# A nanobody against a halobacterial output domain

The target, a halobacterial output domain-containing protein from Haloarculaceae, is shown here as: MRTRSMGEPQSASQAVVEAVAARAGVDPLELETPLYDAIDPDELDALLEGTNRGGRSPVEVTLRYNGYMVTVDGDLTVTITE

The starting nanobody is: QVQLVESGGGLVQAGGSLRLSCAASGILVSALAMAWYRQDPGKQRALVARIDRGGIITYDDSVKGRFTISRDNAKNTVHLQMNSLKPEDTAVYYCNADDEDRGIMYWGQGTQVTVSS

Backbone model:
């Protein structure tokens, strides 16, 4: 069962947007470019979605988004480098 | 769904050999640049070997002549043959797929290589 939390991302796409917005010091809606310019958010979410058993995805994904190099894993941990 | 599953790591004595394999699904190893990276604790991942879409191969200087990257398009796998292993080759090795057209890289989970003296 998915639960919504204002402080915890529920998807890889949400995790990436929130982490980059926080790093840039802006509200997510104020980011200069939308995530879909870098990757289809549904594709990213599917890549990193856990199994039906709730297991972690074994893949990590690195992409460039709003001037940052962003890596996200199946635990929805986001690492930002520039 | 893209997956990269590394295998073939383990413990080996110096001078020995290992063959790493990366089984890919959701992408074609023939369509992307494929690579092996290594990671030491607390460090960024560093390129070991890369084969681009055109078949051009690049090696880190420290492994030239000892390691060979290859691609098997029929099995959709990439390999790293590691010969004449040294203790300094000890690291976690990651398979990497680089979709240069989209600017997206995929990483596997890594496989530990440990070379004892």
């Amino acid at each position: 069962m998915r639960t919504r939390s204002m402080g915890e991302p529920q998807s890889a796409s949400q995790a990436v947007v929130e982490a980059v917005a926080a790093r840039a010091g802006v509200d997510p809606l104020e980011l200069e470019t939308p995530l879909y310019d870098a990757i289809d958010p549904d594709e990213l979410d599917a890549l990193l979605e856990g199994t039906n058993r709730g297991g972690r995805s074994p893949v990590e994904v690195t992409l460039r988004y709003n001037g940052y190099m962003v890596t996200v894993d199946g635990d929805l941990t986001v690492t930002i480098t520039e | 769904q893209v997956q990269l599953v590394e295998s073939g790591g383990g413990l080996v004595q110096a001078g020995g050999s290992l063959r790493l394999s990366c089984a890919a699904s959701g992408i074609l190893v023939s369509a992307l640049a494929m690579a092996w990276y290594r990671q030491d604790p607390g460090k960024q991942r560093a390129l070991v070997a890369r084969i681009d879409r055109g078949g051009i191969i690049t090696y880190d200087d420290s492994v030239k002549g000892r390691f060979t990257i290859s691609r098997d398009n029929a099995k959709n796998t990439v390999h790293l043959q590691m010969n004449s292993l040294k203790p300094e080759d000890t690291a976690v090795y990651y398979c990497n797929a680089d979709d240069e057209d989209r600017g997206i890289m995929y990483w596997g989970q890594g496989t530990q290589v440990t070379v004892s003296s």

Residues are numbered sequentially along each chain, without an antibody numbering scheme. All structures and binding outcomes described here come from computation, and none has been measured.

The site combines a helical stretch of the target, including Glu43 and Leu47, with a strand running from Glu60 to Leu63 and nearby loops. The binder meets it mainly through its third hypervariable loop, CDR3, and the adjoining framework. Binder Met105 and Trp107 form backbone hydrogen bonds with target Thr62 and Glu60, respectively, while binder Arg45 and Arg102 form salt bridges with target Glu60 and Glu43.

Every substitution is in the binder. Each variant is made from, and compared with, the best design so far, called the parent sequence.

## CDR3 along the target's strand

Problem: True or false: changing tyrosine 106 to phenylalanine is predicted to weaken binding.

Solution: False, predicted binding becomes stronger, and this variant becomes the parent sequence. Both rings rest against target Leu47, Val59 and Val61. These side chains are nonpolar, so removing the hydroxyl plausibly spares the cost of burying a polar group. Elsewhere, binder Ile104 gains contact with target Val61, and binder Gln1 loses a hydrogen bond to the backbone of target Ala46.

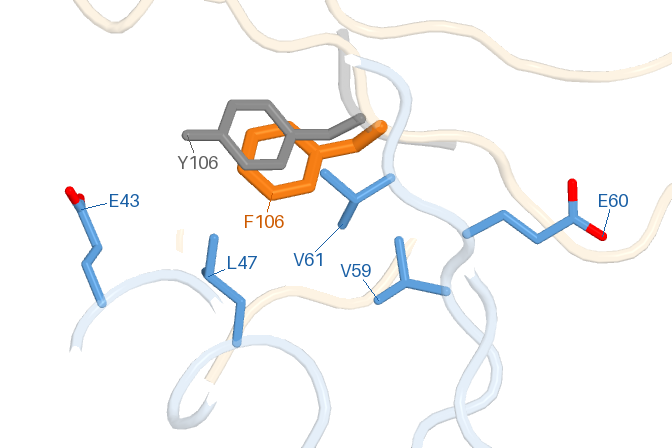
Tyrosine 106 to phenylalanine near target Leu47, Val59 and Val61, with the old side chain gray, the new one orange and target residues blue. In every panel, a dashed line is a polar contact in that particular model; the description keeps to bonds found in a majority of the models.

Problem: Does the model tolerate arginine 102 to leucine together with isoleucine 104 to leucine without loss of affinity?

Solution: No, predicted affinity is lost, and the parent sequence stays. Leu102 cannot keep the salt bridge to target Glu43 and only grazes that residue and Ala38. Leu104 retains target Ile39 and Val61 and adds Leu63. The missing charge pair is a likely cause, although the two substitutions cannot be separated.

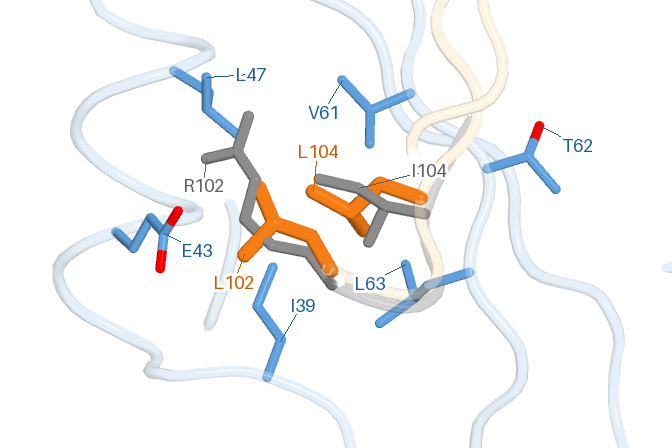
Arginine 102 to leucine and isoleucine 104 to leucine, with target Ile39, Glu43, Val61 and Leu63.

Problem: Will the target be bound less tightly in the model after changing methionine 105 to phenylalanine?

Solution: Yes, less tightly by prediction, so the substitution is dropped. Like methionine, phenylalanine lies against target Thr62 and keeps the backbone hydrogen bond to it. These unchanged contacts do not explain the loss.

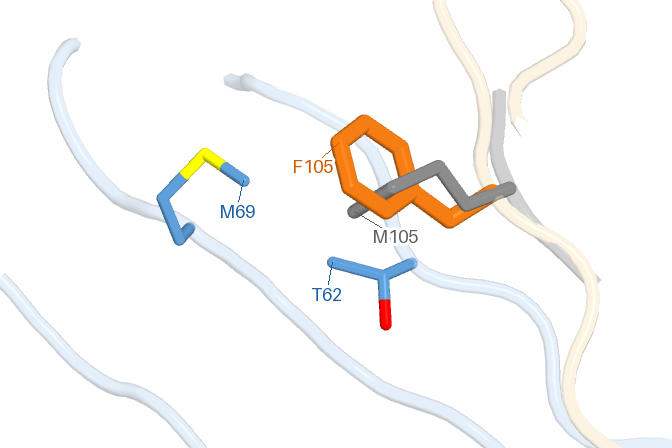
Methionine 105 to phenylalanine beside target Thr62 and Met69.

## The surface around target Leu47 and Val61

Problem: True or false: changing phenylalanine 106 to alanine gives a weaker predicted binder.

Solution: True, it is predicted to be much weaker and is discarded. The model finds no reliable way to place this variant on the target. A methyl group probably covers too little of the surface that the ring occupied on target Leu47, Val59 and Val61.

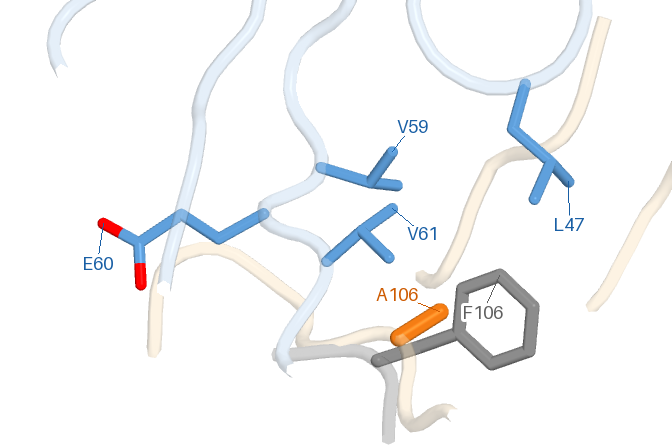
Phenylalanine 106 to alanine near target Leu47, Val59 and Val61.

Problem: Is isoleucine 104 to phenylalanine, combined with methionine 105 to histidine, expected to preserve affinity?

Solution: No, predicted affinity falls sharply, and neither substitution is kept. In the parent sequence, Ile104 touches target Ile39 and Val61, and Met105 lies along target Thr62. The variant has no dependable bound arrangement. Two rigid rings may be hard to accommodate here, but either substitution could be responsible.

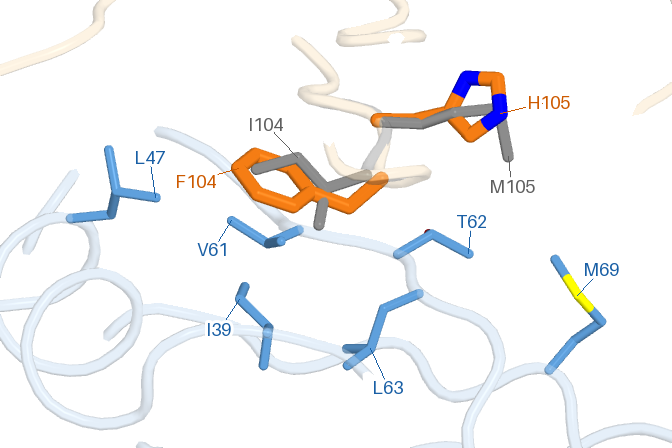
Isoleucine 104 to phenylalanine and methionine 105 to histidine, with target Ile39, Val61 and Thr62.

Problem: Is a looser hold on the target predicted after isoleucine 104 to threonine and phenylalanine 106 to tyrosine?

Solution: Yes, a far looser one is predicted, and the parent sequence stands. Both substitutions bring hydroxyls to positions facing nonpolar target residues, and the binder's placement becomes uncertain. The starting design docks with Tyr106, which casts suspicion on Thr104, though both may contribute.

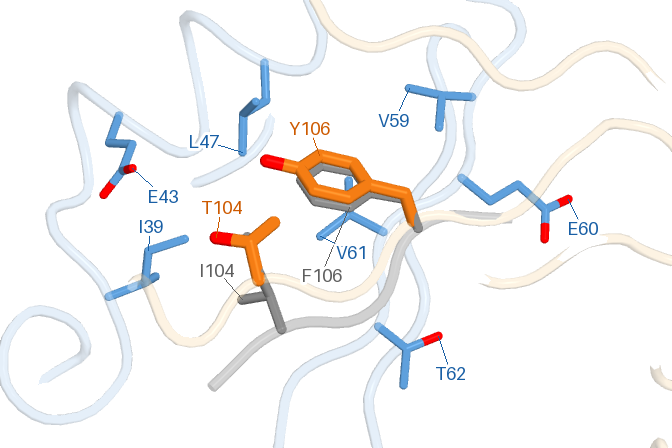
Isoleucine 104 to threonine and phenylalanine 106 to tyrosine, laid onto the parent's pose near target Ile39, Leu47, Val59 and Val61.

Problem: True or false: glycine 103 to leucine with phenylalanine 106 to glycine weakens computed binding.

Solution: True, computed binding is far weaker, and the pair is set aside. Gly103 only brushes target Thr62 and Leu63 in the parent sequence, whereas Phe106 covers a hydrophobic patch. No trustworthy complex emerges for the variant. Given the alanine result, losing the ring could be enough, so little is learned about Leu103.

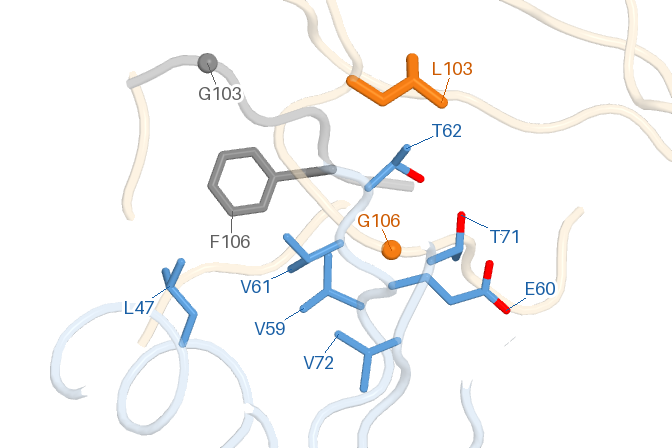
Glycine 103 to leucine and phenylalanine 106 to glycine, laid onto the parent's pose near target Leu47, Val59, Val61 and Thr62.

Problem: Is phenylalanine 106 to tryptophan tolerated without loss of predicted affinity?

Solution: No, much of the predicted affinity is lost, and Phe106 stays. The model cannot settle on a binding position. Tryptophan is also aromatic, but its double ring may be too large for the space by target Leu47, Val59 and Val61.

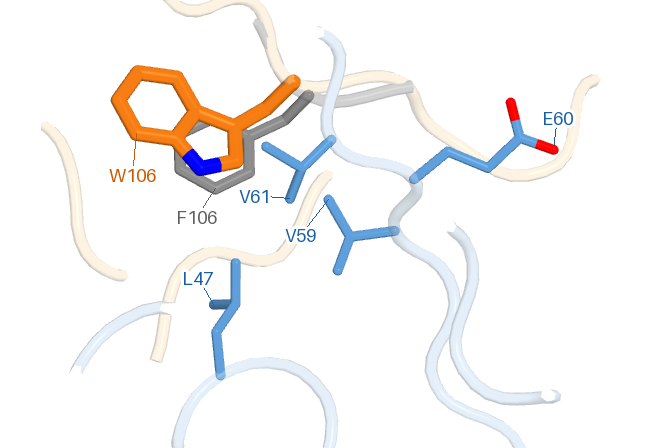
Phenylalanine 106 to tryptophan near target Leu47, Val59 and Val61.

## The region of target Ile39 and Glu43

Problem: Will the target be bound less tightly, by prediction, after changing isoleucine 104 to glutamate?

Solution: Yes, far less tightly in the model, and the variant is rejected. Its bound position is unresolved. A carboxylate replaces the hydrocarbon that touched target Ile39 and Val61. Burying that charge is probably costly, and the target's nearby acidic residues may repel it.

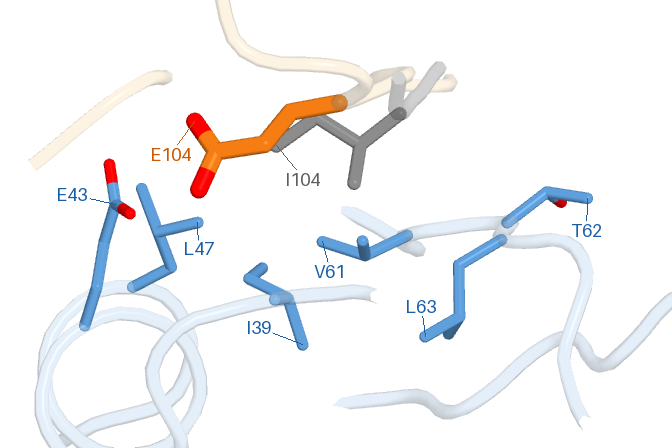
Isoleucine 104 to glutamate, laid onto the parent's pose near target Ile39, Glu43 and Val61.

Problem: True or false: isoleucine 104 to threonine, on its own, is expected to weaken binding.

Solution: True, predicted binding is much weaker, and Ile104 remains. No convincing complex forms even with Phe106 present, so threonine alone could account for the earlier result with threonine and tyrosine. It branches as isoleucine does but is shorter and polar, which likely suits target Ile39 and Val61 poorly.

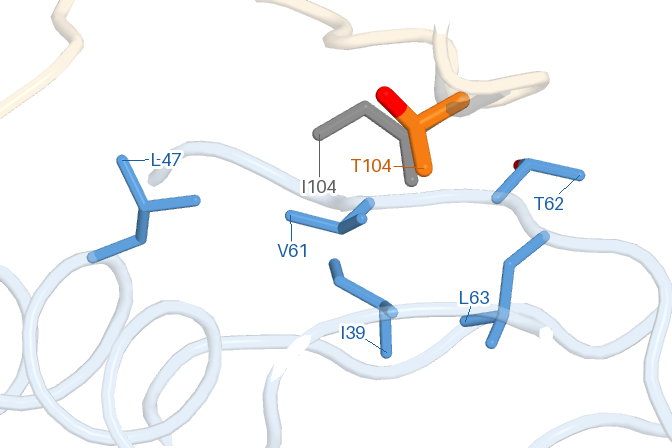
Isoleucine 104 to threonine near target Ile39, Leu47 and Val61.

Problem: Does predicted affinity survive arginine 102 to tyrosine together with phenylalanine 106 to histidine?

Solution: No, predicted affinity drops steeply, and the parent sequence is unchanged. The variant cannot be docked with confidence. It removes the charge that paired with target Glu43 and puts a polar ring at the position facing target Leu47, Val59 and Val61. Either could do harm.

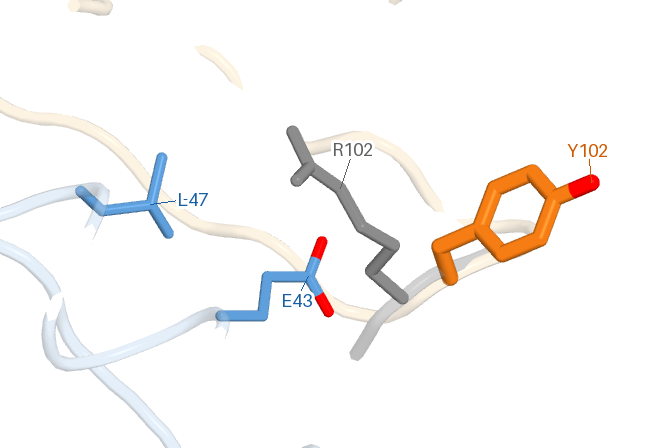
Arginine 102 to tyrosine, laid onto the parent's pose near target Glu43 and Leu47.

## Between the target's helices and its strand

Problem: Is the target expected to be bound less tightly after glycine 103 to serine and phenylalanine 106 to valine?

Solution: Yes, less tightly in the model, so neither is carried forward. Ser103 only skims target Thr62, Leu63 and Arg64. Val106 keeps target Val59 but loses Leu47 and Val61. Binder Gln3 gains contact with target Pro58, while binder Met105 stops resting against Thr62. Valine may simply be too short, although serine's share is unknown.

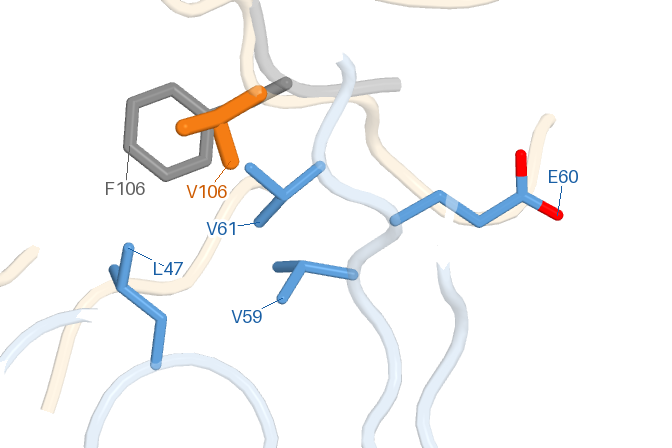
Phenylalanine 106 to valine near target Leu47, Val59 and Val61.

Problem: True or false: serine 30 to glycine with isoleucine 104 to methionine makes a weaker predicted binder.

Solution: False, it makes a stronger predicted binder, which becomes the parent sequence. Met104 keeps target Ile39 and Val61 and also reaches Leu44 and Leu47, as a longer, flexible, nonpolar chain can. Binder Val2 and Gln3 pick up contacts with target Leu47 and Pro58, respectively. Position 30, in CDR1, has no lasting contact before or after. Methionine is thus the likelier source of the gain, though it is not tested alone.

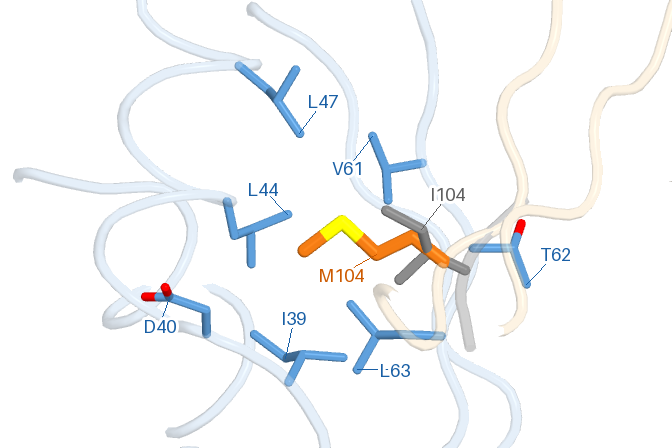
Isoleucine 104 to methionine among target Ile39, Leu44, Leu47 and Val61.

Problem: Are methionine 104 to isoleucine and phenylalanine 106 to tyrosine tolerated together without loss of computed affinity?

Solution: No, the computed loss is large, and the parent sequence is retained. Ile104 touches only target Ile39, giving up Leu44, Leu47 and Val61. Tyr106 keeps the ring's contacts, but binder Arg102 no longer nestles against target Glu43. This variant is the starting design plus Gly30, which suggests that glycine cannot sustain the gains by itself.

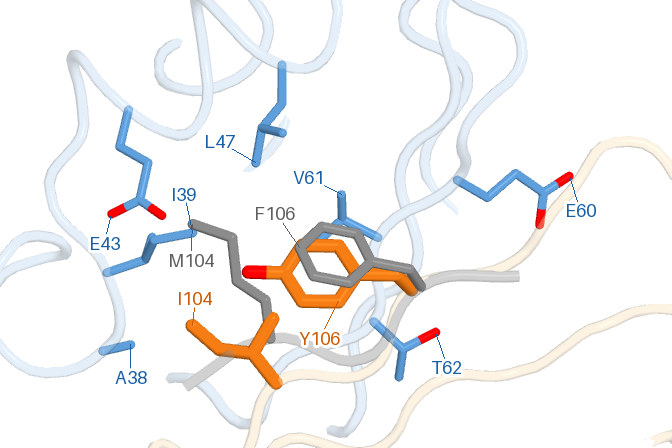
Methionine 104 to isoleucine and phenylalanine 106 to tyrosine, with target Ile39, Glu43, Leu47 and Val61.

Problem: Will modelled binding be less tight after glycine 103 to arginine and phenylalanine 106 to isoleucine?

Solution: No, modelled binding is tighter, and this variant becomes the parent sequence. Where glycine hardly met the target, Arg103 hydrogen bonds to the backbone of target Asp37 and Ala38 and lies against Ala38. Ile106 holds target Leu47 and Val59 but releases Val61. Binder Met104 trades target Leu47 for Glu43, and Met105 loses its packing against Thr62. Arginine's new bonds plausibly outweigh these losses, but neither substitution is isolated.

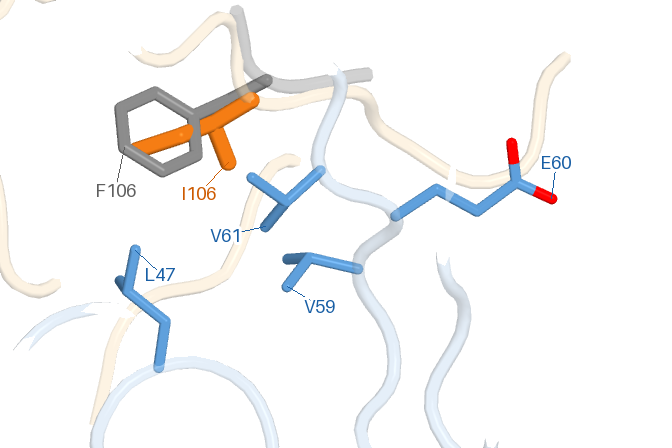
Phenylalanine 106 to isoleucine near target Leu47, Val59 and Val61.

Problem: True or false: methionine 104 to leucine with isoleucine 106 to tyrosine lowers predicted affinity.

Solution: True, predicted affinity is far lower, and both are dropped. Tyr106 regains target Val61, but Leu104 keeps only Ile39, losing Glu43, Leu44 and Val61. Binder Arg103 lets go of target Ala38, and Arg102 loses its packing against Glu43. Shorter reach at 104 and a hydroxyl at 106 may together unsettle the loop.

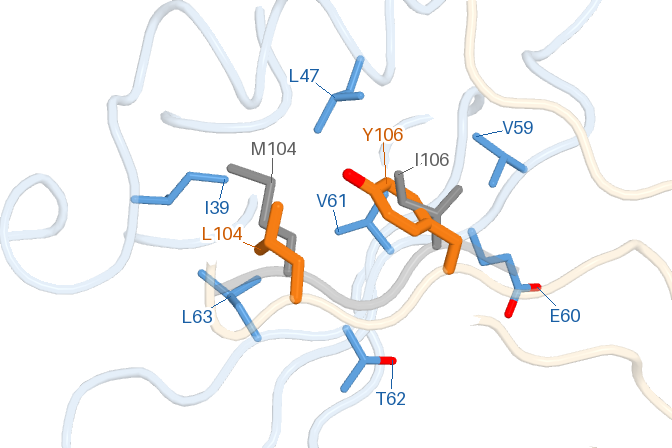
Methionine 104 to leucine and isoleucine 106 to tyrosine, with target Ile39, Leu47, Val59 and Val61.

Problem: Does the model tolerate methionine 105 to leucine with isoleucine 106 to phenylalanine without loss of affinity?

Solution: Yes, predicted affinity is essentially unchanged, and the parent sequence stays. Leu105 keeps the backbone hydrogen bond to target Thr62 and adds packing there. Phe106 recovers target Val61, while binder Met104 swaps target Glu43 for Leu47. The two hydrophobic combinations seem comparable, unless opposing effects cancel.

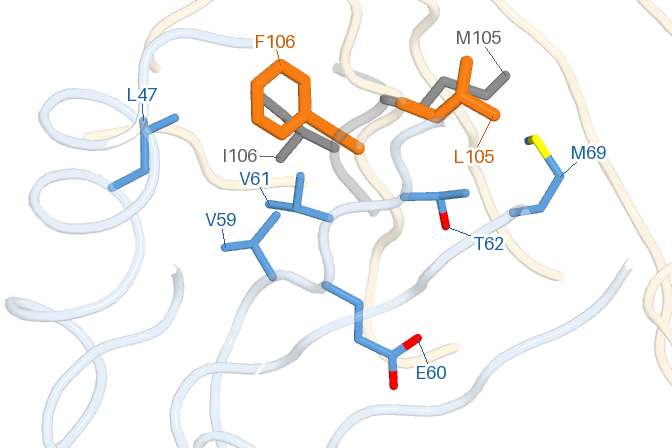
Methionine 105 to leucine and isoleucine 106 to phenylalanine, with target Leu47, Val59, Val61 and Thr62.

## What the target asks of a binder

The best design overall carries serine 30 to glycine, glycine 103 to arginine, isoleucine 104 to methionine and tyrosine 106 to isoleucine. It is predicted to bind far better than the starting nanobody, with a confidently modelled interface.

Its sequence is: QVQLVESGGGLVQAGGSLRLSCAASGILVGALAMAWYRQDPGKQRALVARIDRGGIITYDDSVKGRFTISRDNAKNTVHLQMNSLKPEDTAVYYCNADDEDRRMMIWGQGTQVTVSS

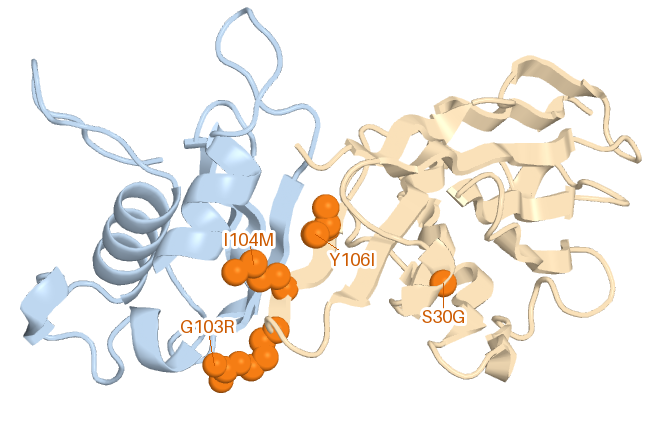
The whole final complex, with the target pale blue, the binder pale orange and side chains that differ from the start as orange spheres.

The predictions favor a hydrophobic center at binder positions 104 and 106. Methionine does best at 104, reaching target Ile39, Leu44 and Val61. Threonine and glutamate fare very badly there, and leucine and phenylalanine appear only in unsuccessful pairs. Position 106 favors isoleucine or phenylalanine against target Leu47 and Val59. Alanine and tryptophan are strongly disfavored, tyrosine trails phenylalanine, and the variants with glycine, valine or histidine all lose ground.

Around this center, the predictions favor arginine at binder position 102, paired with target Glu43, and at 103, bonded to the backbone of target Asp37 and Ala38, though both rest on paired substitutions. Position 105 suits methionine and apparently leucine, but not phenylalanine. The best design also keeps the backbone bonds from binder Met105 and Trp107 to target Thr62 and Glu60, and the salt bridge from binder Arg45 to Glu60. Above all, the predictions favor keeping polar groups, and side chains that are too small or too bulky, out of positions 104 and 106.